# Designing a minibinder against gamma delta resolvase

A single tyrosine is the only aromatic residue in this site on gamma delta resolvase, an enzyme of site-specific DNA recombination. The rest of the mostly helical surface combines leucines, isoleucines and methionines with several charged residues.

Target sequence: MNKTFAYLRVSTKDQNLDRQRESVLKYCEDNNIEIQERDIITDKQSGKDFNREGYQTLKNGLLRSGDTLIIKELDRLGRDMTMIKEEWQFLERKGISIVVIDTPILNTVGKSDLEKTLISNIVFELLSYMAEKERLKIKQRQAEGIAAAKSKGKKFGRPRISYPDNWEEVYTKLKDGKITAVKAMELTSMKKTSFYKLIKQYENK

The starting binder, 68 residues long: SKEEVLEEFLEKFKKSLEKFFEELDKEIKESGGKDDIKIFLRLLNVFLVEVLKDFREYQRKIEEIEKQ

Co-folded model of the target and the binder:
């Protein structure tokens, strides 16, 4: 027999747990779904930590293929696009039907298997796109922060390796093919290992 | 033909996808980079409703051709 569970998550800033609960209960009433208090799983995010203890119990201990999980919004599955994508993909691969109250197109009711596959593939690709866009944006902000700190004479609290003062000049000449890697190491007074670590760090930002 | 029906669907899908990204970029810019996830989820719902409608019409037209 397939079961229905609900997952609620709030932060101290949000404090909308009662509204999420009411939305779930209304959805269940409107659809003649029986749900018990023990089947409604709740997490509270406290301070700096993303608490997922209830979600992990649900994911690893309670949900079975063919079960249904009700959430208010897809963002209950994670704090960033990468987490949302990974959890959504896991649930789908496990054969869990996901009901998203605020995104009803994702509900499986009234859809053929082909339609469900179409929607699933599109959602996965768009989540993947957004996760990558988010990653690139973080990388750009790190580079801008380093540049701003440098212009103010500050050094970022990076590990043992910081950019030498002539780094951008030397790096540009190296990439333009105007100097060798050996010459670049001499100009920056760096050992081979440190130099290539810094190259990787600089190019991956 | 089946080819013409497929091409019609693919054109509608392309237009819906272009509209989705245009609105996404616009709303993210207007929000100052805040609420990206909520904006994405709302626009995703609108986009997927359009795609499913067009996909169902595509399937209906294919079925009509196959009955002939």
């Amino acid at each position: 027999m397939n079961k229905t569970f609900a997952y609620l998550r709030v932060s101290t800033k949000d404090q909308n747990l009662d509204r999420q609960r009411e939305s779930v209960l209304k959805y269940c009433e409107d659809n003649n779904i029986e749900i018990q208090e023990r089947d409604i799983i709740t997490d509270k995010q406290s301070g700096k930590d993303f608490n997922r203890e209830g979600y992990q119990t649900l994911k690893n201990g309670l949900l079975r293929s063919g079960d249904t999980l009700i959430i208010k919004e897809l963002d209950r599955l994670g704090r960033d696009m990468t987490m949302i994508k990974e959890e959504w993909q896991f649930l789908e691969r496990k054969g869990i039907s996901i009901v998203v109250i605020d995104t009803p197109i994702l509900n499986t009711v009234g859809k053929s298997d082909l339609e469900k596959t179409l929607i699933s593939n599109i959602v996965f690709e768009l989540l993947s796109y957004m996760a990558e866009k988010e990653r690139l944006k973080i990388k750009q902000r790190q580079a801008e922060g380093i540049a701003a700190a440098k212009s103010k004479g500050k050094k970022f609290g990076r590990p043992r390796i910081s950019y030498p003062d002539n780094w951008e000049e030397v790096y540009t000449k190296l990439k333009d093919g105007k100097i060798t890697a050996v010459k670049a190491m001499e100009l920056t007074s760096m050992k081979k290992t440190s130099f290539y670590k810094l190259i990787k760090q600089y190019e991956n930002k | 033909s089946k080819e013409e029906v497929l091409e019609e669907f693919l054109e509608k899908f392309k237009k819906s996808l272009e509209k989705f990204f245009e609105e996404l970029d616009k709303e993210i810019k207007e929000s100052g980079g805040k609420d990206d996830i909520k904006i994405f989820l709302r626009l995703l719902n609108v986009f997927l409703v359009e795609v499913l409608k067009d996909f169902r019409e595509y399937q209906r037209k294919i079925e009509e051709i196959e009955k002939q």

All structures and binding effects described here are predicted by computation, and none has been measured. Each trial mutates the binder and compares the result with the incumbent, the best design so far.

Trial 1. L41->F enlarges a leucine in the binder's second helix that rests against target L74. The variant ranks level with the incumbent and is not kept. The ring retains L74 and also reaches target I84 and L127, so there appears to be room for it, although the added contact brings no predicted gain.

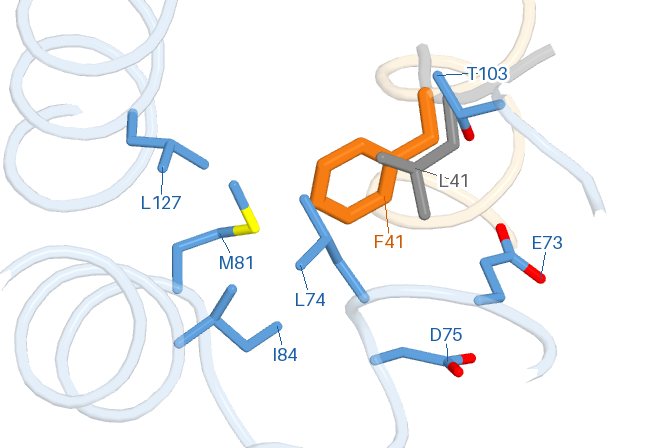
L41->F near target L74, I84 and L127, with the old side chain gray, the new one orange and target residues blue. These views use one predicted model apiece and draw its polar contacts as dashes; the description keeps to bonds found in a majority of the models.

Trial 2. D36->K/I37->R/N45->L changes an aspartate paired with target K137, an isoleucine against target D80, M81 and I84, and an asparagine touching target T103. The predicted effect is strongly negative, and the binder cannot be placed reliably. Repulsion from K137 and a charge in place of nonpolar packing are both plausible causes.

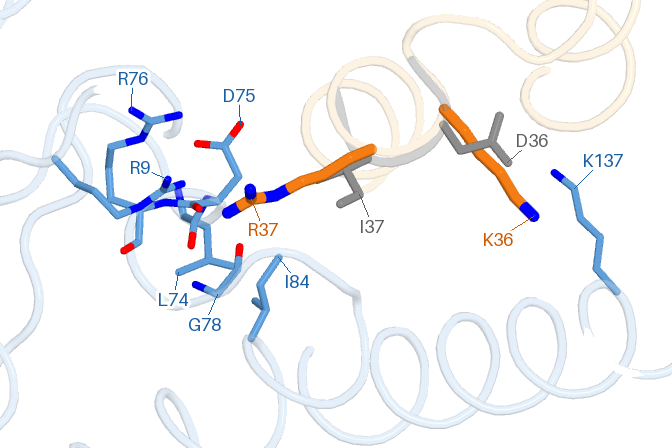
D36->K/I37->R overlaid on the incumbent's pose, near target D75, R76, I84 and K137.

Trial 3. F21->L replaces a ring in the first helix that lies against the target's tyrosine, Y129. The score is essentially unchanged, and the incumbent stays. Leucine still meets Y129, which suggests that this contact does not need a second aromatic ring.

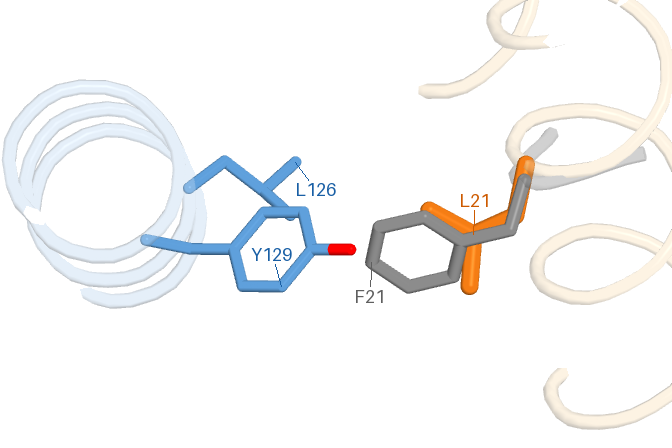
F21->L beside target L126 and Y129.

Trial 4. L48->K alters a leucine in the middle of the second helix that contacts target I105 and I122. The variant scores far below the incumbent. No dependable binding mode emerges, probably because a lysine between two isoleucines must shed water without finding an opposite charge.

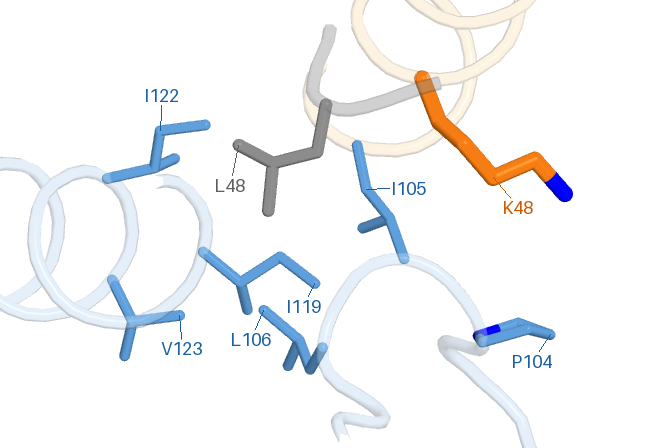
L48->K among target I105, L106, I119 and I122.

Trial 5. L48->R puts arginine at the same contact with target I105 and I122. It ranks far worse, again with an uncertain placement. Arginine's greater reach and hydrogen-bonding capacity seem to be of little use among hydrocarbon side chains.

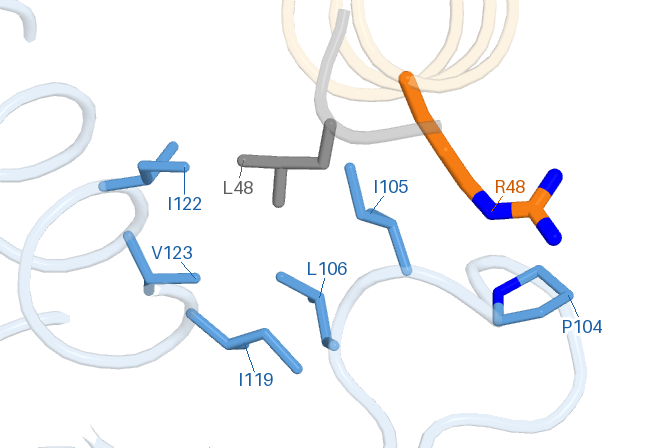
L48->R among target I105, I119, I122 and V123.

Trial 6. I37->V removes one carbon from the side chain that meets target D80, M81 and I84. This design comes out behind in the prediction. Valine keeps only M81, so it is probably too short to span the patch.

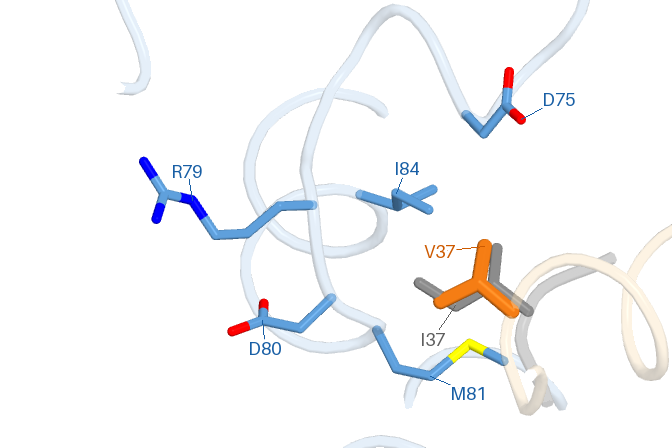
I37->V facing target D80, M81 and I84.

Trial 7. I37->F/L48->A/R56->S enlarges that same isoleucine and trims the leucine against target I105 and I122. It also replaces an arginine that forms a salt bridge with target E115 and a hydrogen bond to the backbone of target G110. The result is far inferior by the score and yields no convincing complex. Lost packing, lost polar bonds or crowding by the ring could each contribute.

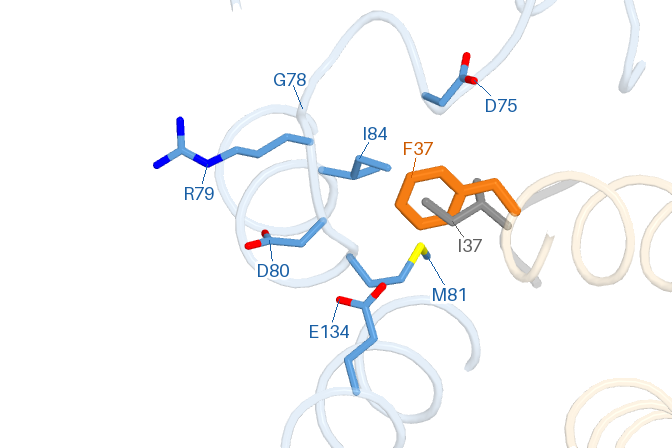
I37->F near target R79, D80, M81 and I84.

Trial 8. F40->M/F47->L/F55->W exchanges three phenylalanines along the second helix. F40 sits among target M81, L126, L127 and M130, F47 touches target L126, and F55 covers target L114, E115 and L118. The variant ranks far worse, and its contacts cannot be assigned. All three replacements are hydrophobic, so shape probably matters at one or more of these positions.

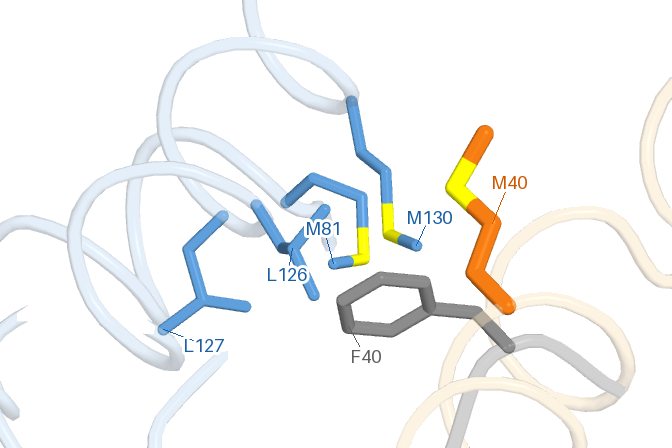
F40->M with target M81, L126, L127 and M130.

Trial 9. L44->A/V49->K/R56->K changes a leucine that grazes target V123 and L126, a valine against target I105, and the arginine that holds target G110 and E115. The predicted effect is sharply negative, leaving the binder's position unresolved. A charge beside I105 is one likely cost, and lysine may not reproduce both of arginine's bonds.

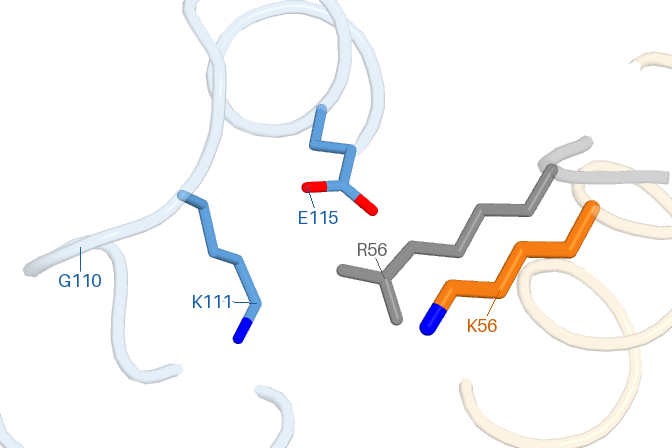
R56->K beside target G110, K111 and E115.

Trial 10. F21->L/D36->N/F40->L alters the contact with target Y129, the salt bridge to target K137, and the ring among target M81, L126, L127 and M130. The design falls far behind in the prediction, with no trustworthy pose. Since F21->L alone is neutral, suspicion falls on the lost charge at binder position 36, the smaller side chain at 40, or both.

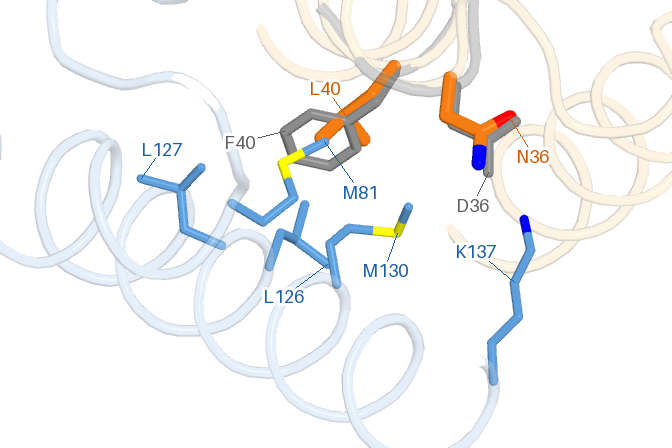
D36->N/F40->L overlaid on the incumbent's pose, with target M81, L126, L127, M130 and K137.

Trial 11. N45->E lengthens the side chain touching target T103 and gives it a negative charge. The variant scores above the starting design and becomes the incumbent. Glutamate still touches only T103, so the contacts do not explain the gain.

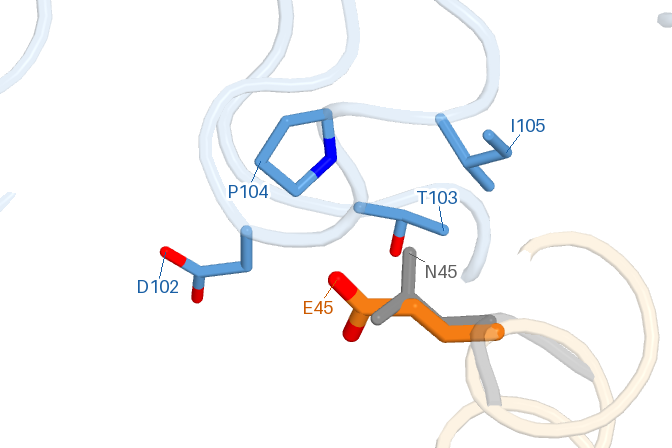
N45->E alongside target D102, T103, P104 and I105.

Trial 12. L44->F/L52->P/F55->H replaces a leucine that brushes target L126, a leucine against target I105, E115 and I119, and the ring over target L114, E115 and L118. It is greatly inferior by the score, and no reliable interface forms. Proline, lacking a backbone NH, may break the second helix, although the other mutations could share the blame.

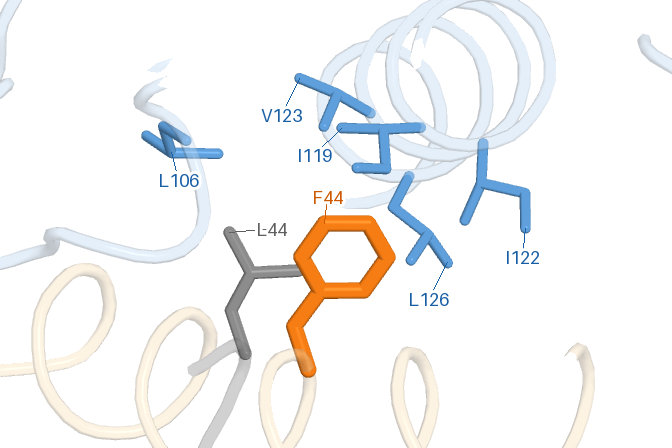
L44->F near target L106, I122, V123 and L126.

Trial 13. E45->Q turns the acid beside target T103 into an amide of similar size. The predicted effect is positive, and Q45 is carried forward. It contacts target T103, P104 and I105 and forms a hydrogen bond to the I105 backbone, while binder F47 loses touch with target I122. Glutamine probably suits this loop because it reaches farther than asparagine and, unlike glutamate, has a side chain that can donate a hydrogen bond.

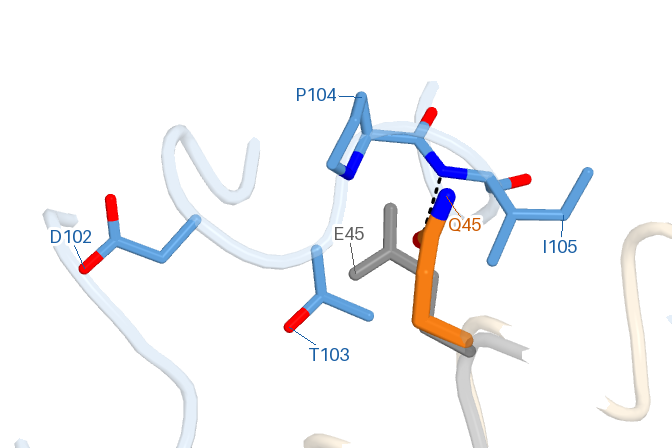
E45->Q alongside target D102, T103, P104 and I105.

Trial 14. V51->R substitutes a valine that only skims target L118 and I122. The variant ranks far worse than the incumbent. Arginine finds no lasting partner, even though binder L41 gains contact with target D75 and binder L52 with target K111. An unpaired charge at the edge of a hydrophobic patch may be the cost.

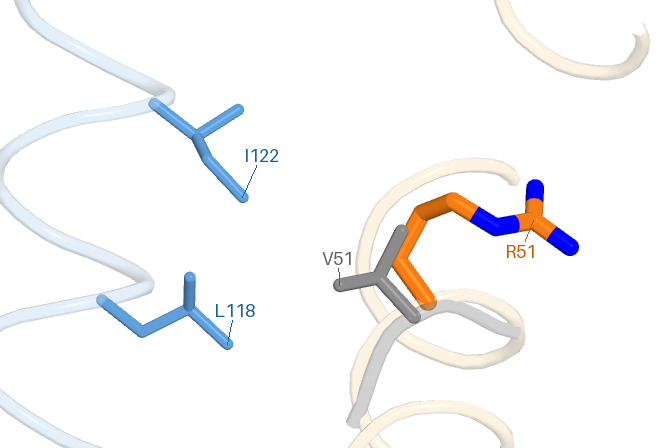
V51->R next to target L118 and I122.

Trial 15. I28->E/I37->M/L41->F changes a first-helix isoleucine lightly touching target M130 and K133, the isoleucine on target D80, M81 and I84, and the leucine now against target E73 and L74. The combination comes out ahead in the prediction, and all three mutations are kept. Binder E28 takes over the salt bridge to target K133 from binder D25. M37 preserves the isoleucine's contacts, and F41 adds target D75, M81 and I84 to the leucine's. The new charge pair and fuller packing may both help, but no single mutation can be credited, and L41->F alone is neutral in the starting design.

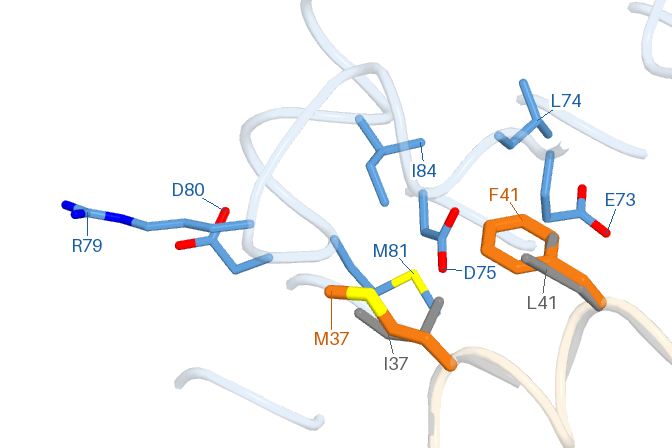
I37->M/L41->F with target E73, L74, D75, D80, M81 and I84.

Trial 16. V51->F/L52->P/F55->E alters the valine near target L118 and I122, the leucine against target I105, K111, E115 and I119, and the ring on target L114, E115 and L118. The design scores far below the incumbent and has no well-defined placement. Proline may again distort the helix, and glutamate would bring a like charge toward target E115.

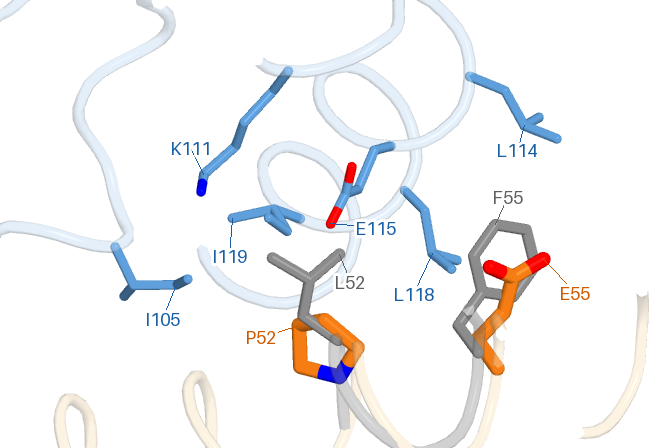
L52->P/F55->E facing target I105, K111, L114, E115, L118 and I119.

The best design overall comes from trial 15. It carries I28->E/I37->M/L41->F/N45->Q, ranks far better than the start and has a confidently predicted interface.

Final sequence: SKEEVLEEFLEKFKKSLEKFFEELDKEEKESGGKDDMKIFFRLLQVFLVEVLKDFREYQRKIEEIEKQ

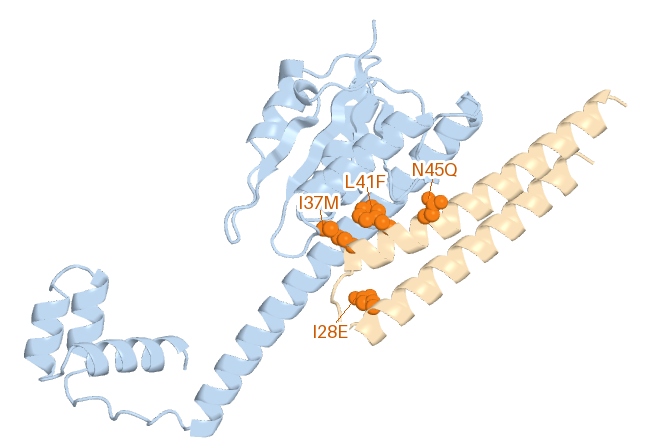
The final complex, with the target pale blue, the binder pale orange and side chains that differ from the start as orange spheres.

Against this target, the predictions favor a continuous helix with a long hydrophobic face. Binder M37, F40 and F41 gather around target M81, with position 37 apparently needing more reach than valine offers. Binder F47, L48, V49, L52 and F55 cover target I105 and the helical surface from L114 to L126, and position 48 gives the clearest evidence for a nonpolar side chain. In the first helix, binder F13, F20, F21 and L24 add packing, and leucine serves about as well at 21.

The favored polar residues each have a specific partner: binder Q45 bonds to the backbone of target I105, while binder E28, D36 and R56 pair with target K133, K137 and E115, respectively. The predictions argue against positive charge at binder positions 48 and 51. With less certainty, because the mutations come in groups, they also argue against proline at 52, removing the charge at 36, and replacing F40, F55 or R56.